Interviewer: The target is a DUF2513 domain-containing protein from Micromonosporaceae: MGAGDWNWNDAWIFVSAVIAERLERDRALHAALPVSGATLADLLAAADFLHHSVPNRTDLEESIRRLAGAGLITVEDDIIEVASAGEQLWRTRPFSGLSSAVMTLQAQLNRAAQPGYTDWTLSENVYTAAVREYSHRLADGR

The starting minibinder is: MDEEEMKKIIKEAKEQFDELFEKAVDEPDVEDIIYVFLFQVYIKFRRIYIRNGSNLDLKEFIKELEEYMVKKLKEKLEE

A model of the two together, with the target as the first chain:
Amino acid sequence: MGAGDWNWNDAWIFVSAVIAERLERDRALHAALPVSGATLADLLAAADFLHHSVPNRTDLEESIRRLAGAGLITVEDDIIEVASAGEQLWRTRPFSGLSSAVMTLQAQLNRAAQPGYTDWTLSENVYTAAVREYSHRLADGR
Amino acid sequence: MDEEEMKKIIKEAKEQFDELFEKAVDEPDVEDIIYVFLFQVYIKFRRIYIRNGSNLDLKEFIKELEEYMVKKLKEKLEE
Repeated sequence: MGAGDWNWNDAWIFVSAVIAERLERDRALHAALPVSGATLADLLAAADFLHHSVPNRTDLEESIRRLAGAGLITVEDDIIEVASAGEQLWRTRPFSGLSSAVMTLQAQLNRAAQPGYTDWTLSENVYTAAVREYSHRLADGR
Repeated sequence: MDEEEMKKIIKEAKEQFDELFEKAVDEPDVEDIIYVFLFQVYIKFRRIYIRNGSNLDLKEFIKELEEYMVKKLKEKLEE
């Protein structure tokens, strides 16, 4: 794979992972709890914030596989964290404002990284549960 | 009533952002702080949107707040 192999969905999911992890970090610090990674529901919420839609299961699985395979994120027990390489890539991106953040990150990915592969799987049951959890948070005001 | 509620939330959010920004502006992660703040406001707007259906122009309210915040950040960077 060469330069330009990252698609818009890959960038969308990566920015979502960063925002979701930052929110989890902020919540943990305010509650004096250990910092942990983002759940899939947290990720879906951030994706909805960024693009006003929730990614479908297949697109989400593919982008997580590519990002994790490139070492930009880690996924353990469906908990997502931004890895050191992902943090470095995020910190070196040009500032662009929220409306251009995904497009700007896609350009940074294409300059600085190559997509990878991992055998992580997102089952329908896990995906549906995450979507349902996000919907419940909206209804309950959490 | 929902448009007035959103205008009030935006006004309060700008005030809250001004306080946050003053403390965070020199931090290396100021952009991350801005994104988290916007996300939290978006969740409030999402709840209003759900209560009232799809009649609200949620994108325009979020865009107004984002423009305010980006303008302040750009002014800092140009000092």

Designer: All structures and outcomes here are computed predictions, untested by experiment.

Interviewer: Binder E31 forms a salt bridge with target R93 and touches F95, while binder L38 rests against target F49 and L98. What's the predicted effect of E31R+L38K?

Designer: Negative, and strongly so. No reliable binding arrangement emerges, and I can't divide the blame between the replacements. The starting sequence remains the working design.

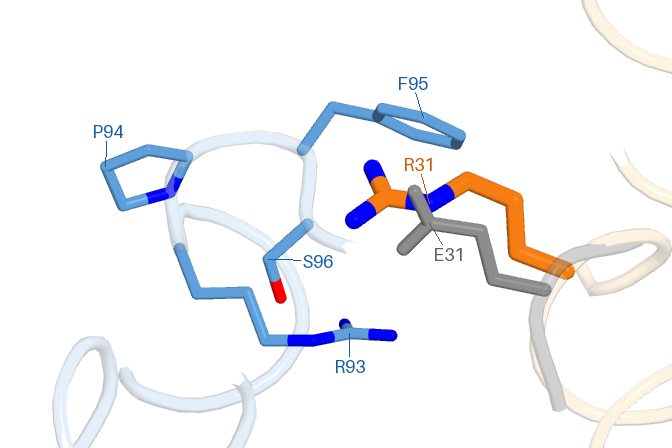
E31R near target R93, P94, F95 and S96, with the old side chain gray, the new one orange and target residues blue. These views use one predicted model apiece and draw its polar contacts as dashes; a bond that most other predictions lack is treated as absent in the text.

Interviewer: Assume L38K alone is introduced, at that same contact with target F49 and L98. Is binding predicted to drop?

Designer: Yes, it's predicted to drop, though less than with the pair. The binder's placement is again uncertain. Lysine's charge probably sits poorly between those hydrophobic side chains.

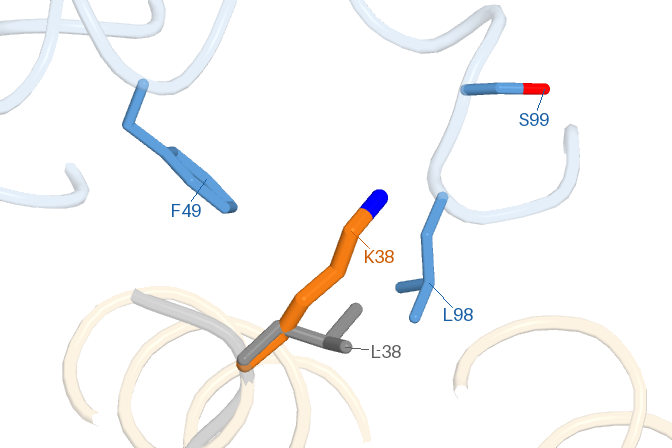
L38K beside target F49, L98 and S99.

Interviewer: F39, on the binder's second helix, nestles among target I19, L23, A45, A46 and F49. Would F39Y be an upgrade?

Designer: No, the prediction is more of a wash. Tyrosine keeps only target L23 and F49, and binder Q40 loses its contact with target L23. The shared aromatic ring may be enough here. F39 stays.

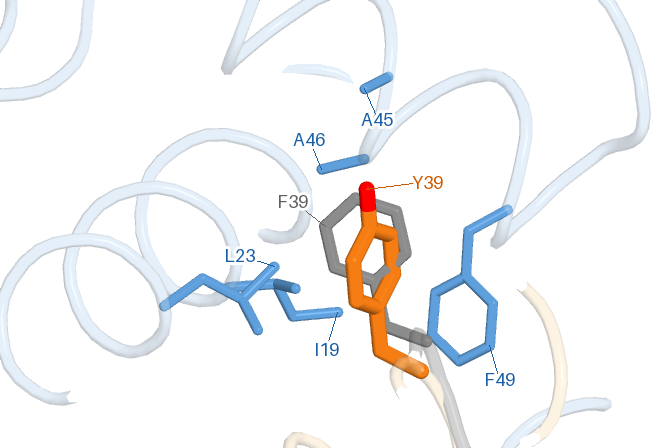
F39Y among target I19, L23, A45, A46 and F49.

Interviewer: Binder P28 has no steady contact. Binder R46 pairs with target D48 and touches L138; binder E66 leans on target L98 and hydrogen-bonds to the backbone there and at S99. Your call on P28D+R46L+E66V: keep, cut or indifferent?

Designer: Cut; predicted binding worsens sharply, with no dependable placement. Leucine and valine side chains can't make those polar bonds, a plausible cause, but no replacement is isolated.

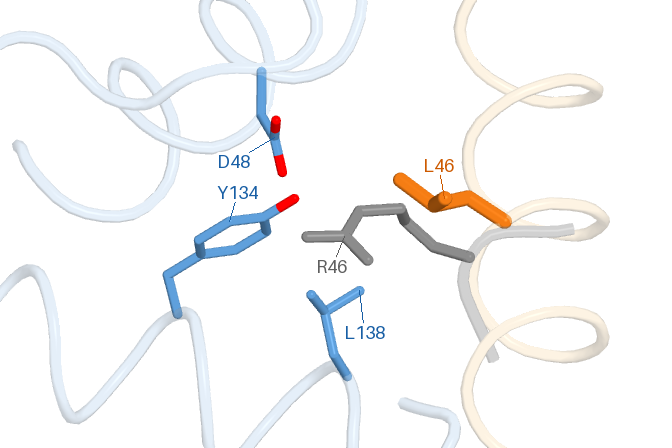
R46L near target D48, Y134 and L138.

Interviewer: Binder D32 lies against target R22 and W90, with a salt bridge to the first and a hydrogen bond to the second. Tell me if D32Y compromises binding.

Designer: Yes, predicted binding is compromised. The complex is too uncertain to read, but tyrosine removes the negative charge and adds bulk, and either could hurt.

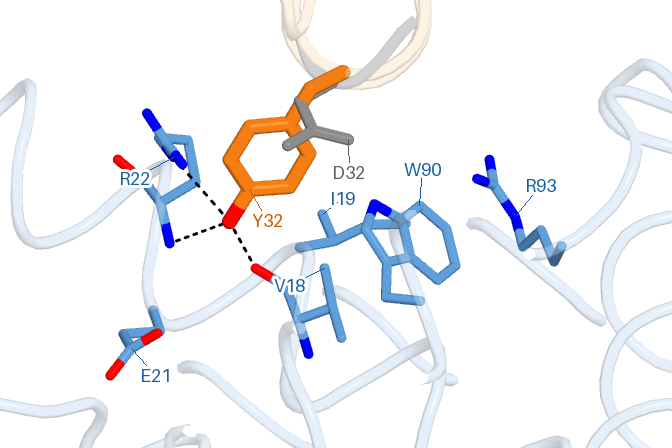
D32Y near target R22, W90 and R93.

Interviewer: Binder R47 touches target L138 and G141. What does R47Q do to affinity?

Designer: It's predicted to raise it. Glutamine keeps both contacts and hydrogen-bonds to the backbone of target R137, while binder I43 gains contact with target Y134. A neutral amide may suit a spot near a target arginine better than another positive charge does. This mutant becomes the working design.

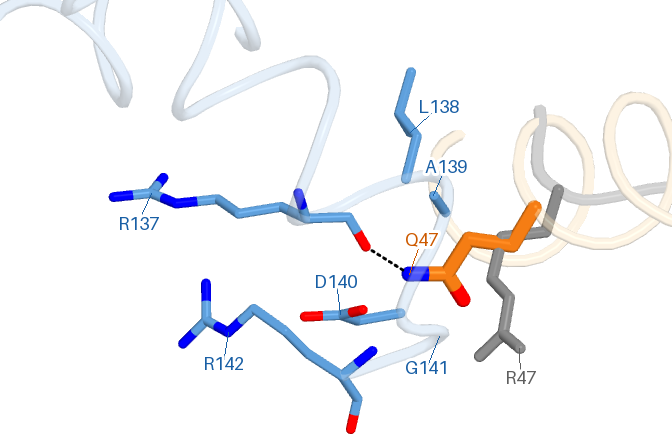
R47Q beside target R137, L138 and G141.

Interviewer: Binder E31 still meets target R93 and F95. Binder Y35 touches target I19, W90 and L98 and hydrogen-bonds to the S96 backbone. What's the predicted effect of E31R+Y35L?

Designer: Positive, so both are carried forward. R31 lies against target R93 and F95 and hydrogen-bonds to the R93 and P94 backbone, despite the like charge nearby. L35 meets target I19, F49 and W90. Binder D32 gains a salt bridge to target R93, perhaps offsetting the repulsion, while binder I43 loses target L138. E31R also appears in the poor mutant with L38K, so context may matter, and neither replacement earns the credit alone.

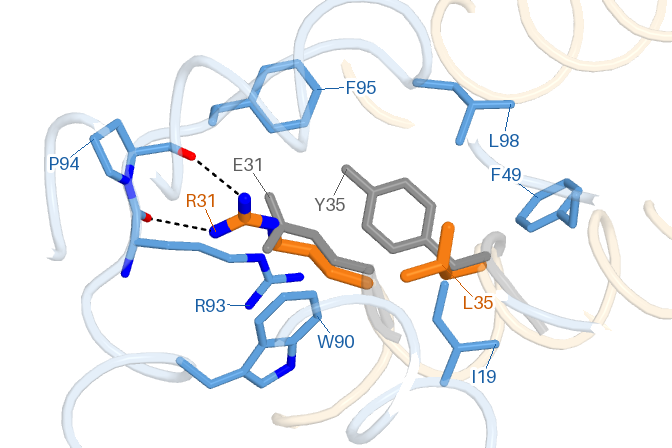
Y35L and E31R with target I19, F49, W90, R93, P94 and F95.

Interviewer: Binder D32 now pairs with target R22 and R93 and still bonds to W90. Assume D32W is introduced. Is binding predicted to drop?

Designer: Yes, steeply, and no trustworthy complex forms in the prediction. As with tyrosine, a large neutral ring seems a poor substitute for a small acid beside arginine.

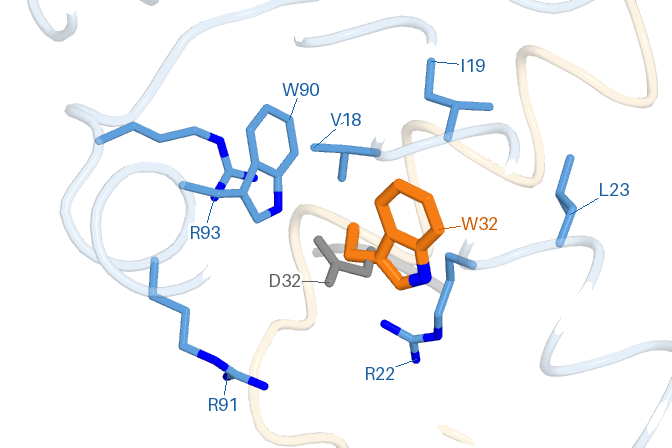
D32W near target R22, W90 and R93.

Interviewer: Binder D29 grazes target R91, and binder L35 meets target I19, F49 and W90. Binder Y42 sits against target D48, F49 and H52, hydrogen-bonding to H52 and the D48 backbone. Would D29E+L35S+Y42E be an upgrade?

Designer: No, a large predicted downgrade, with the placement unresolved. Serine gives up hydrophobic surface, and glutamate at 42 trades a ring for a negative charge near target D48. Either might matter, but their effects aren't separated.

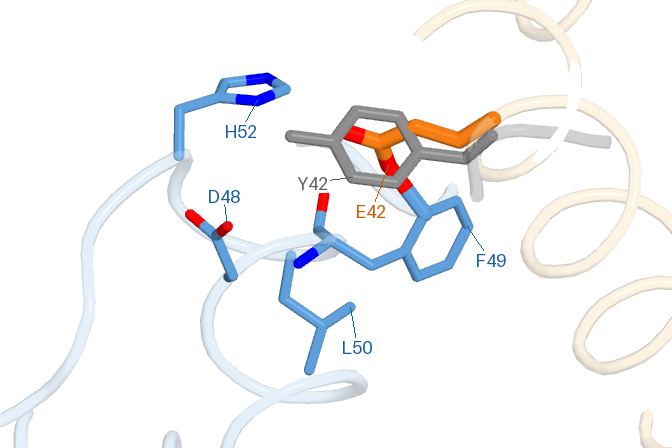
Y42E beside target D48, F49 and H52.

Interviewer: Binder D32 pairs with target R22 and R93, binder R46 meets target D48 and L138, and binder L73 touches target F95. Keep, cut or indifferent on D32R+R46N+L73F?

Designer: Cut; modelled binding is far worse, and the new contacts can't be read reliably. Reversing one charge and removing another probably breaks those salt bridges, though I can't single out a culprit or clear L73F.

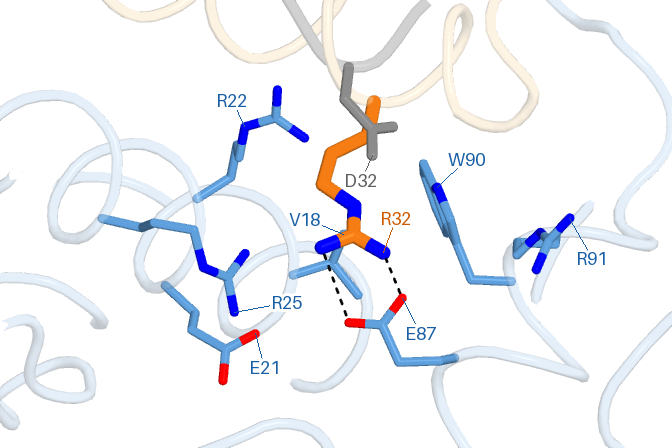
D32R near target R22, R25, W90 and R91.

Interviewer: Binder P28, early in the second helix, still has no steady target contact. Does P28S compromise binding?

Designer: It doesn't; it's predicted to strengthen it, and joins the working design. Serine hydrogen-bonds to target R91. Binder L38 and I43 regain target L98 and L138, respectively, while binder D32 loses its bridge to target R93 and binder L35 loses target F49. The hydroxyl may help, or removing proline may let the helix settle differently.

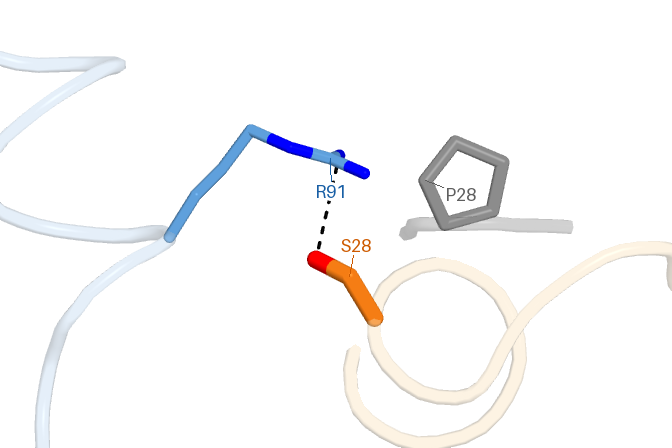
P28S near target R91, with the old binder laid onto the new pose.

Interviewer: N55 sits in a binder loop without lasting target contact. What does N55K do to affinity?

Designer: It's predicted to leave it about the same. Lysine finds no steady partner either, which probably explains why. The working design keeps N55.

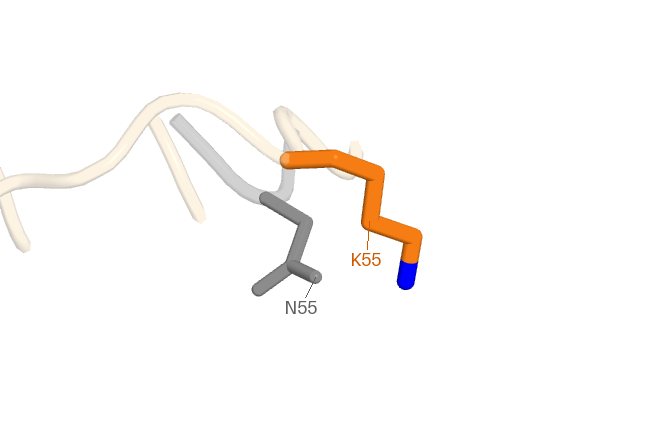
N55K, with no target residue close enough to draw.

Interviewer: Binder R31 bonds to the backbone of target R93 and P94 and rests on R93 and F95. What's the predicted effect of R31W?

Designer: Negative, by a wide margin. Tryptophan retains only target F95. Binder S28 also loses target R91, and binder L38 loses target L98. Arginine's backbone bonds appear to be worth more than relief from charge repulsion.

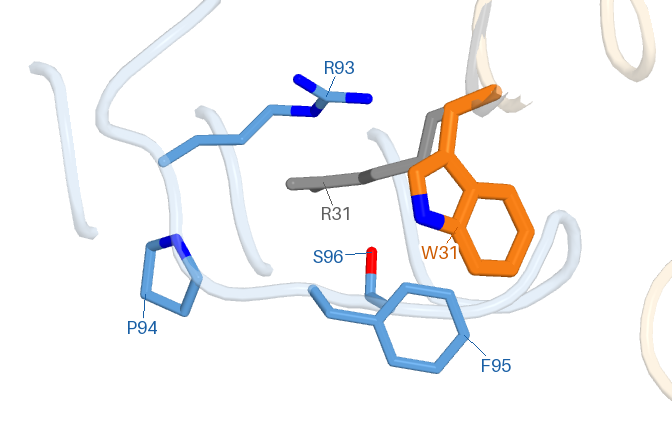
R31W beside target R93, P94, F95 and S96.

Interviewer: Assume E15K+R31Q is introduced, changing that same arginine along with E15, which makes no steady target contact from the binder's first helix. Is binding predicted to drop?

Designer: Yes, it's predicted to fall a long way. K15 has no steady partner. Q31 touches target F95 and hydrogen-bonds to R93 but, like tryptophan, misses the P94 backbone. That makes position 31 the likelier cause, without proving it.

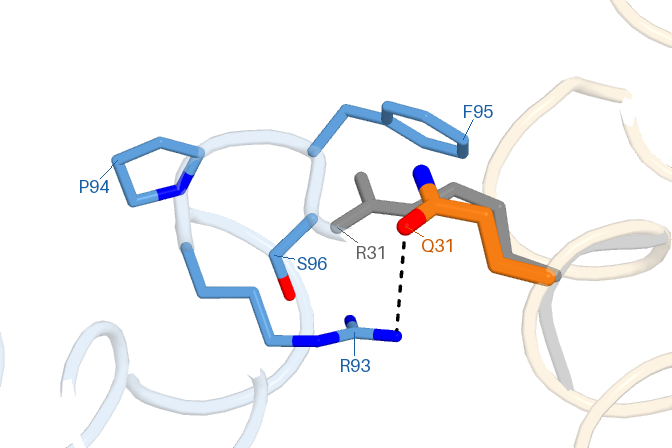
R31Q beside target R93, P94, F95 and S96.

Interviewer: Binder V36, Q40 and I50 touch target R22, L23 and L138, respectively. Suppose someone swaps in V36L+Q40I+I50V. Is that an upgrade?

Designer: Yes, a predicted upgrade, and the new working design. L36 reaches target L23 and D26, which I40 only brushes, and V50 meets target L138 and A139. Binder S28 and D29 lose their bonds to target R91, and binder I43 loses target L138. A better hydrophobic fit may outweigh those losses, but the credit belongs to the set.

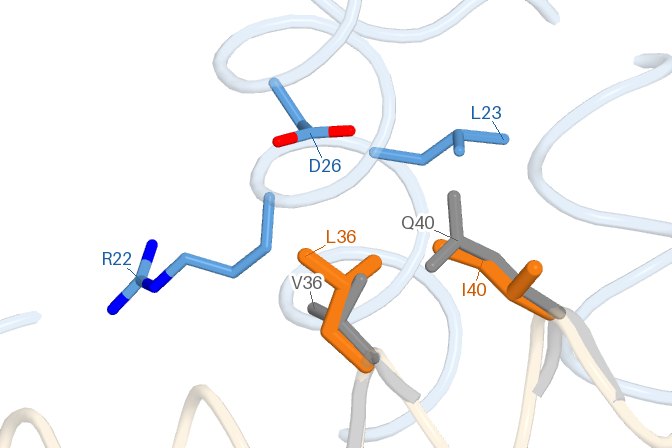
V36L and Q40I near target R22, L23 and D26.

Interviewer: Binder L38 rests against target F49 and L98. Keep, cut or indifferent on L38Y?

Designer: Cut; predicted binding worsens greatly. Tyrosine keeps target F49 but loses L98. Although binder L35 gains target I19 and F49, E66 and V70 on the binder's third helix let go of target L98 and F95. The larger ring may push that target loop away.

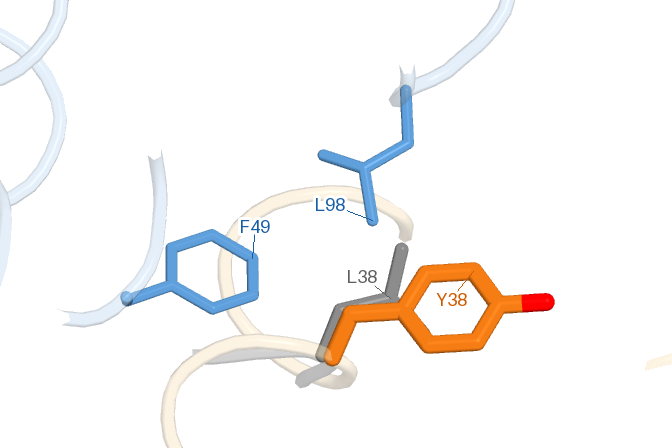
L38Y beside target F49 and L98.

Interviewer: Which design comes out best overall?

Designer: The one carrying P28S+E31R+Y35L+V36L+Q40I+R47Q+I50V. It's predicted to bind far better than the start, with a confidently modelled interface: MDEEEMKKIIKEAKEQFDELFEKAVDESDVRDIILLFLFIVYIKFRQIYVRNGSNLDLKEFIKELEEYMVKKLKEKLEE

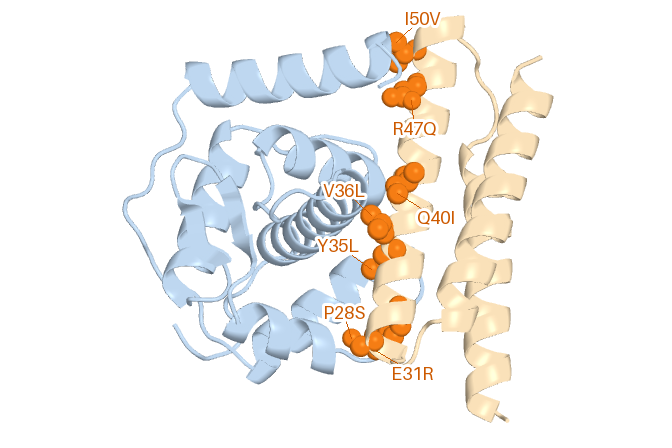
The whole final complex, with the target pale blue, the binder pale orange and side chains that differ from the start as orange spheres.

Interviewer: What does this target want from a binder?

Designer: The predictions favor a hydrophobic face on the second helix. Binder L35 meets target W90, L36 meets target L23, L38 meets target F49 and L98, and V50 meets target L138 and A139. Position 39 takes an aromatic ring, with phenylalanine and tyrosine about equal.

Around that face, they favor matched polar groups: arginine at 31 for the backbone of target R93 and P94, aspartate at 32 for target R22 and W90, and glutamine at 47 for the backbone of target R137. Binder Y42 and R46 engage the patch around target D48, while binder E66 and V70 hold target L98 and F95, though none of these four is tested alone. Serine is favored over proline at 28, even though its hydrogen bond doesn't persist.

They argue against lysine or tyrosine at 38, bulky rings in place of the acid at 32, and replacements at 31 that give up arginine's hold on the target backbone.